# A helical minibinder against a Bacteroidales mobilization protein

The target, a mobilization protein from Bacteroidales: MMKKQKFHKQKIHKQKNQSIKVRLTDEEMSYYRQQASSYTSMSHYVRSAMKEYSNPDLKLQHELIVQVCEFYQKVNNELAWAGSNLNQAMKRTNELAAAHILSSYYVLEVLEPVIMELRNTINQMKEHLDALVCRATKL

The starting binder: MKKLSKEDKKKLKKLAKKLGKKAMKAYAAFPGSGLVDDNVKKMFKRIEKVVGETADKFIKVLFKD

The site is a largely helical surface running from target Q61 to K138. Binder helix 1 lies along the stretch from target V114 to R135, while helix 2 runs past target A89, W81 and F71 toward L64. The loop between them places binder F30 among hydrophobic side chains, and the binder's N-terminus sits by target A136.

All structures and binding outcomes here come from computation, not measurement. Each variant is compared with its parent, the best design up to that point.

## Along helix 2

The first variant combines L35F and M43Y, and the predicted effect on affinity is detrimental. Binder F35 gives up a backbone hydrogen bond to target R92 and lies against L96 and I101 instead. Binder M43 spans target W81, A82, N85 and L86, whereas tyrosine keeps only N85. A rigid ring may follow this surface less well than a flexible methionine, though either mutation could be responsible.

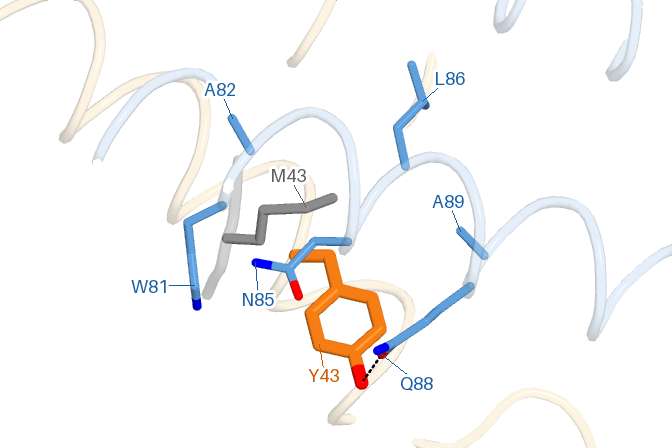
M43Y beside target W81, A82, N85 and L86, with the old side chain gray, the new one orange and target residues blue. Here and below, any dashes link polar atoms that lie close in one sampled model; the discussion ignores those that don't recur across predictions.

Introduced into the starting design, T54D produces a predicted gain in binding. The threonine rests against target F71, V75 and L129; the aspartate leaves these and forms a salt bridge with K74. Pairing with a lysine at the edge of the hydrophobic patch seems to be worth more than the packing surrendered. This variant becomes the parent.

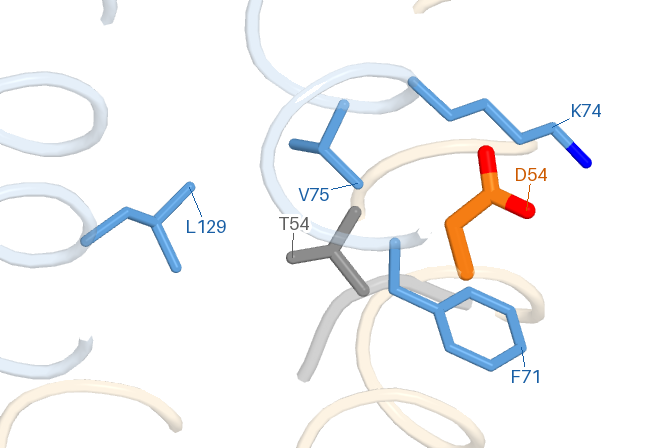
T54D with target F71, K74, V75 and L129.

## The N-terminus and its neighbours across the interface

Binding-wise, the variant carrying L4Y and R46I is predicted to be severely impaired. It has no reliable pose, so only the parent's contacts can guide us. Binder L4 sits on target L132 and A136, and binder R46 lies against W81 while pairing with E78. Isoleucine cannot make that salt bridge, and tyrosine needs more room than leucine, but their effects cannot be separated.

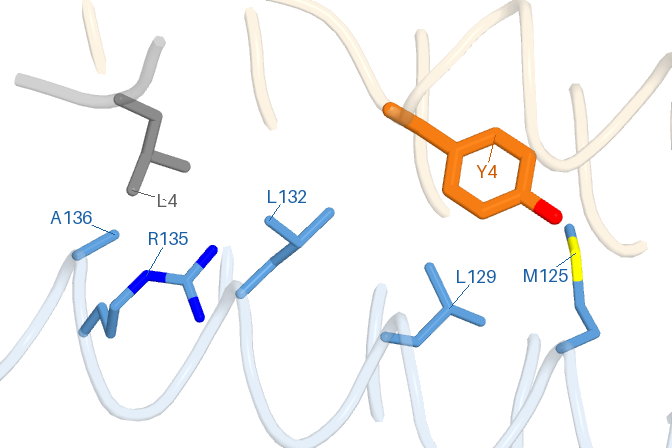
L4Y laid onto the parent's pose, near target L132, R135 and A136.

For D8A with F30L, the computed effect on affinity is strongly detrimental, and the binder's placement is again uncertain. In the parent, D8 forms a salt bridge with target R135, while F30 nestles among target A89, L111 and I115. The variant removes the charge and shrinks the hydrophobic anchor, and either could plausibly cost the pose.

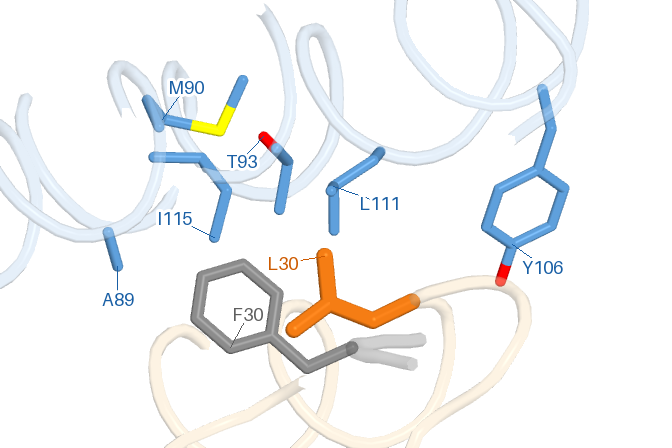
F30L laid onto the parent's pose, among target A89, T93, L111 and I115.

Together, K2N and A55L produce a gain in modelled binding. Binder N2 retains the main-chain hydrogen bond to target A136, packs against that residue, and adds hydrogen bonds to the backbone of R135 and K138. A short amide is well suited to capping a helix end like this. On helix 2, leucine reaches target M125 and L129, where alanine made no consistent contact. Either or both may help, and both pass into the new parent.

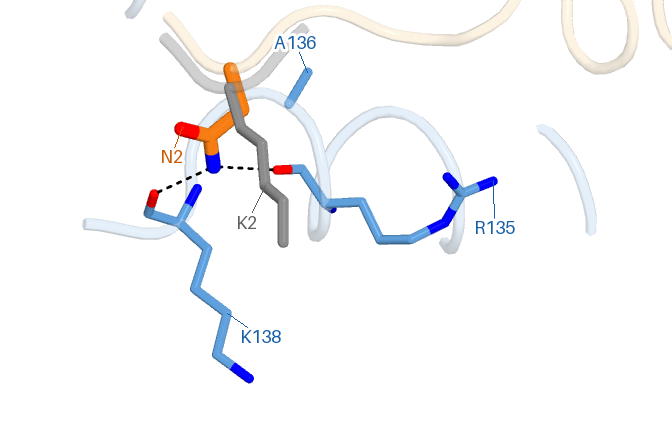
K2N beside target R135, A136 and K138.

The A26N and V50M variant is predicted to bind far more weakly, with no dependable pose. Binder A26 only grazes target V114, I115 and L118, a greasy setting that would offer asparagine few hydrogen-bonding partners. Binder V50 lies against target E78, where the longer methionine might crowd the helices. Both explanations are conjecture.

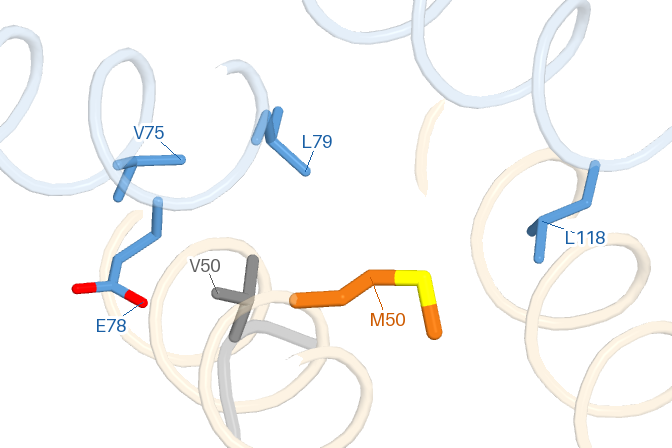
V50M laid onto the parent's pose, near target V75, E78 and L79.

Pairing L4G with L62A has a detrimental effect on predicted affinity. Glycine loses the leucine's hold on target L132, R135 and A136, while binder A62 leaves L132 and only brushes V68. Binder N2 also loses its contacts with A136 and its hydrogen bond to R135. The two leucines may brace this end of the binder, though their individual shares are unknown.

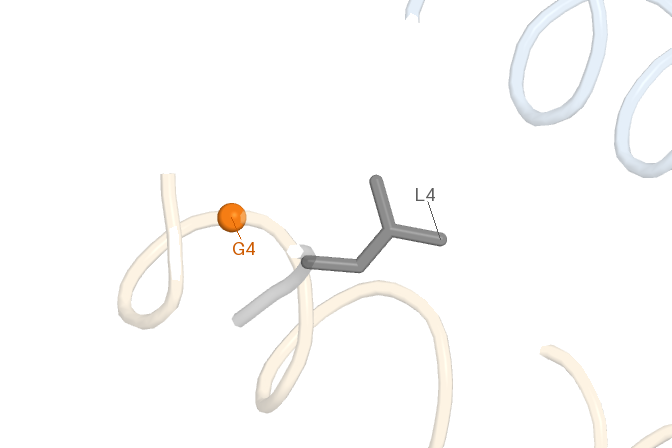
L4G with the parent laid onto the variant's pose, and no target residue close enough to draw.

## The flanks of the two helices

Introduced into the parent, K42E produces no net change in predicted binding. Lysine and glutamate alike make only glancing contact with target W81. Tolerance of a charge reversal suggests that this position faces mostly solvent. The parent stays as it is.

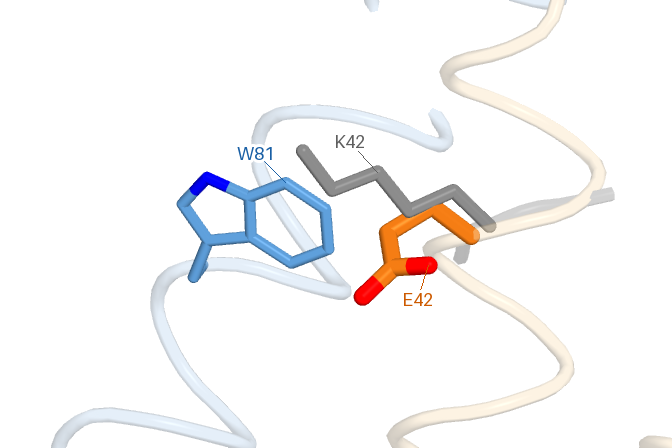
K42E next to target W81.

With A16L and K22S, modelled binding is essentially unchanged. Binder L16 makes fuller contact with target M125 than alanine does. Binder S22 trades the lysine's salt bridge to target E117 for a hydrogen bond and keeps contact with L118. A gain may offset a loss, or both changes may matter little. Neither is kept.

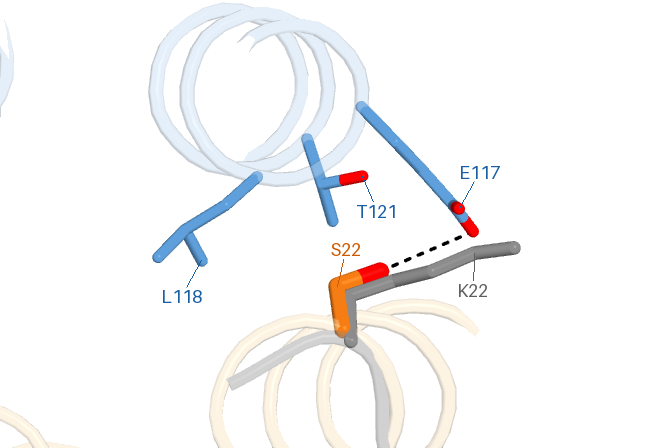
K22S with target E117, L118 and T121.

No appreciable effect on affinity is expected from L15A with K64S. Binder L15 covers target Q124, M125 and H128, whereas alanine only skims the last two. Binder position 64 goes from a marginal contact with target L64 to nothing consistent. Meanwhile, binder A23 and A26 settle against target L118, which may compensate for the missing leucine. The parent is retained.

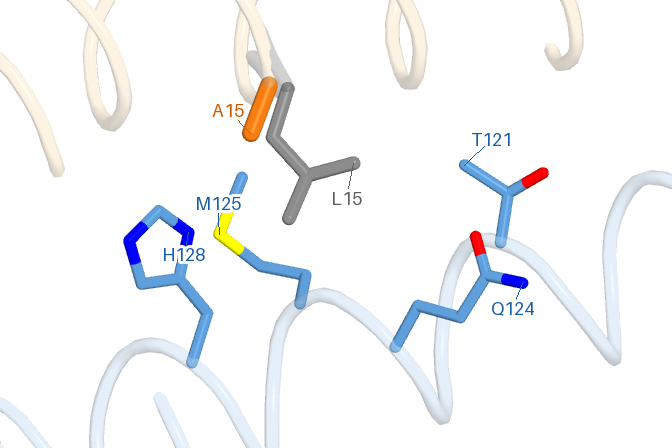
L15A with target Q124, M125 and H128.

## The C-terminal end and the start of helix 2

Introduced together, F58L and V61A produce a predicted gain in binding. Binder L58 keeps the ring's contacts with target F71, Y72 and L129, and exchanges V133 for V68. Binder A61 retains F71 but releases Q67 and V68, and binder L62 shifts from target L132 to V133. Smaller side chains may let the helix seat more comfortably, although neither mutation can be credited alone. This is the new parent.

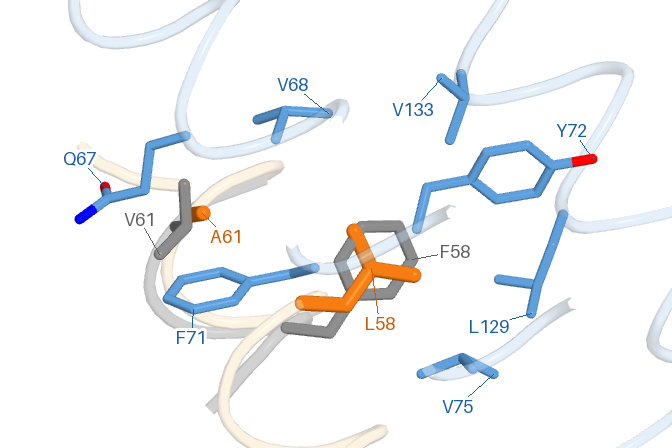
F58L and V61A against target V68, F71, Y72, L129 and V133.

The K64P variant is computed to bind about as well as its parent. Proline gives up the lysine's faint contact with target L64, as serine did. This terminal loop position appears to contribute little, and the mutation is not carried forward.

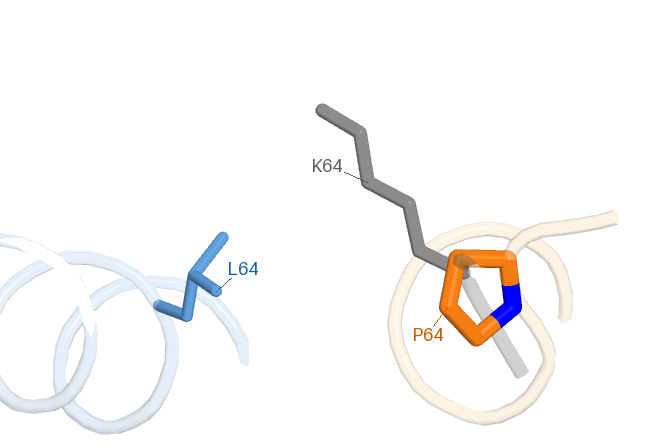
K64P near target L64.

For V36M, no real effect on affinity is expected. Binder V36 is just within reach of target T93, and methionine finds no stable partner despite its length. Binder F30 also loses contact with T93, apparently at little cost. The valine stays.

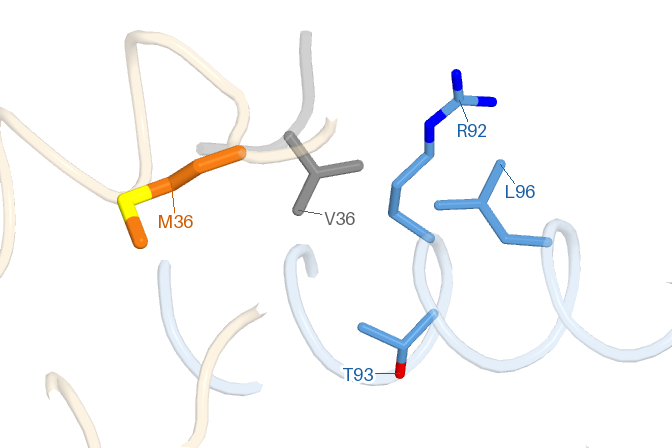
V36M near target R92, T93 and L96.

On its own, L62Y produces a large loss in predicted binding. Tyrosine keeps target V68 but touches L132 in place of V133. More tellingly, binder N2 loses its contacts with target A136 and its hydrogen bond to R135, as in the variant containing L62A. The ring may disturb the corner where the binder's two ends meet, suggesting that position 62 needs about the size and shape of leucine.

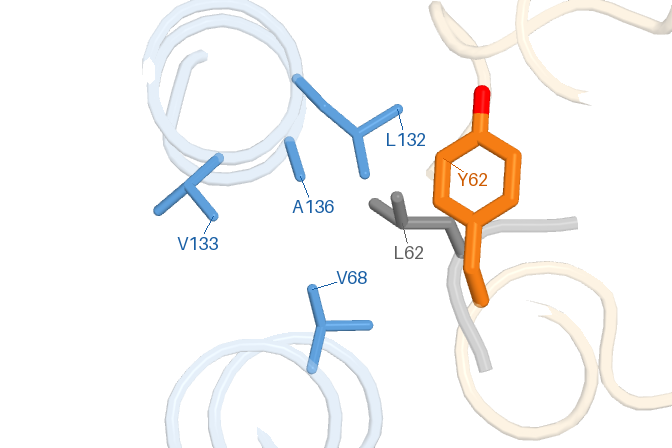
L62Y among target V68, L132, V133 and A136.

## Helix 1 and its partner across the site

Binding-wise, the L4Y and A26M variant is predicted to be impaired. Binder Y4 keeps the leucine's partners and adds hydrogen bonds to the backbone of target L132 and A136, while M26 adds target V114 to its contact with L118. However, binder M1 comes away from target I65 and V68, and N2 loses its hydrogen bond to R135. Local gains may thus come at the expense of the N-terminus. Tyrosine at position 4 is compatible with a pose here, which hints that R46I contributed to the earlier collapse, although the parents differ.

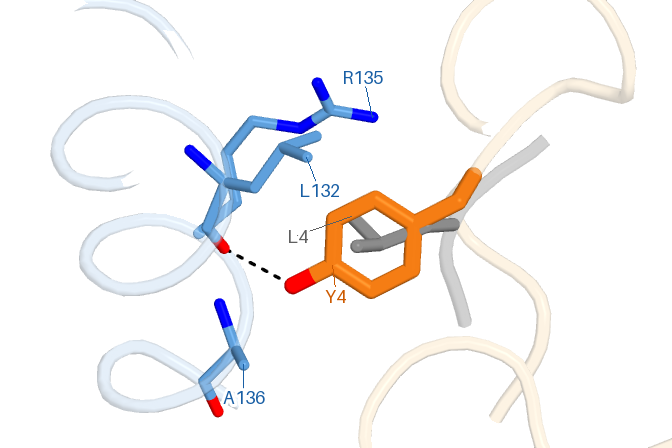
L4Y against target L132, R135 and A136.

The predicted effect of L12Y with L15R is strongly detrimental, and no credible pose emerges. Binder L12 sits among target M125, H128, L129 and L132, with L15 alongside on Q124, M125 and H128. Since the variant containing L15A held up, merely losing that leucine is an unlikely cause. Crowding by tyrosine, or an arginine charge beside a nonpolar patch, is more plausible.

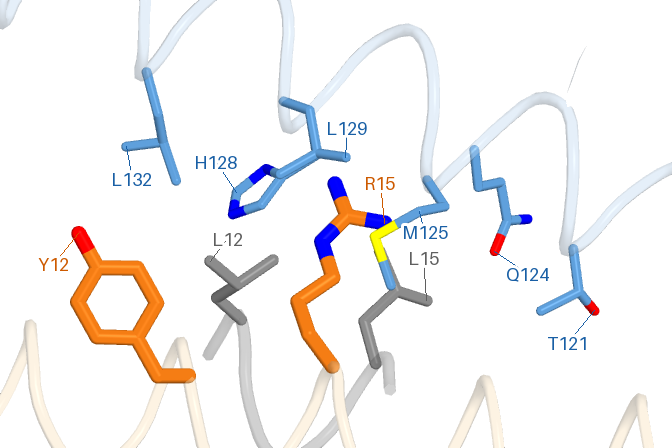
L12Y and L15R laid onto the parent's pose, near target Q124, M125, H128, L129 and L132.

Introduced into the parent, D54I produces a loss in modelled binding. The aspartate now rests against target K74 without a steady salt bridge. Isoleucine keeps that contact and adds V75, but binder A61 loses target F71 and binder L19 loses M125. Aspartate therefore outperforms both threonine and isoleucine, perhaps through attraction to K74, or because β-branched side chains fit poorly here.

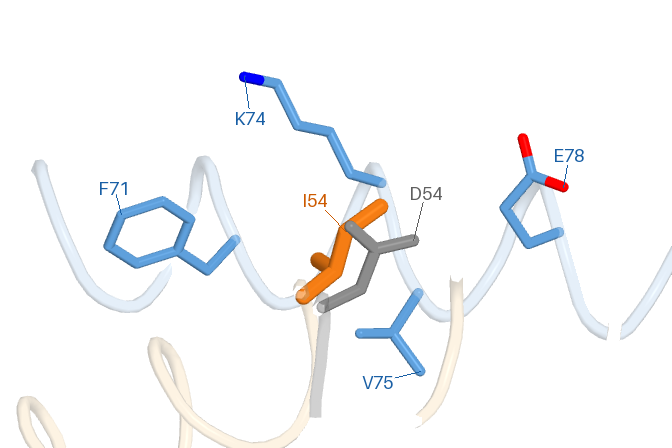
D54I with target F71, K74, V75 and E78.

## What the target wants

The best design carries K2N, T54D, A55L, F58L and V61A. It has a confidently modelled interface and is predicted to bind far better than the starting binder.

Its sequence: MNKLSKEDKKKLKKLAKKLGKKAMKAYAAFPGSGLVDDNVKKMFKRIEKVVGEDLDKLIKALFKD

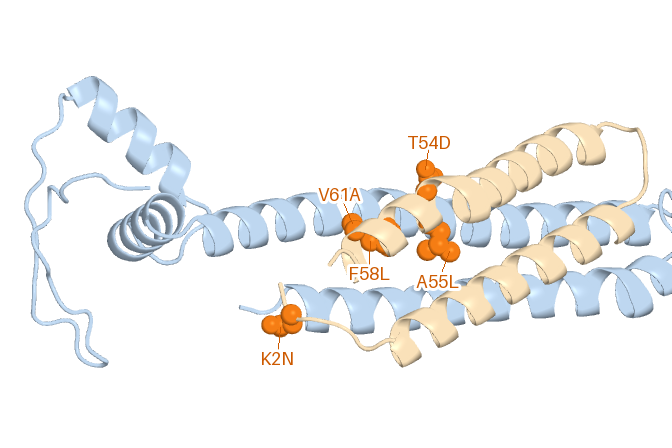
The final complex, with the target pale blue, the binder pale orange and side chains that differ from the start as orange spheres.

The predictions favor a mainly aliphatic face over target V68, F71, M125, L129, L132 and V133, supplied by binder leucines 4, 12, 55, 58 and 62, with a small alanine at 61. Around it they favor an acid at binder 54 beside target K74, and asparagine at 2 against the backbone of target R135 and K138. Binder F30, M43 and the salt bridges from binder D8 to target R135 and binder R46 to target E78 look worth preserving. Of all these positions, only 54 and 62 were tested singly.

Binder positions 36, 42 and 64 appear permissive. The predictions argue against tyrosine at 62 and isoleucine at 54 and, less directly, against bulky rings at 4, 12 and 43 or larger residues at 26. Above all, they disfavor changes that pull the binder's N-terminus off target R135 and A136, even when the new side chain makes good contacts of its own.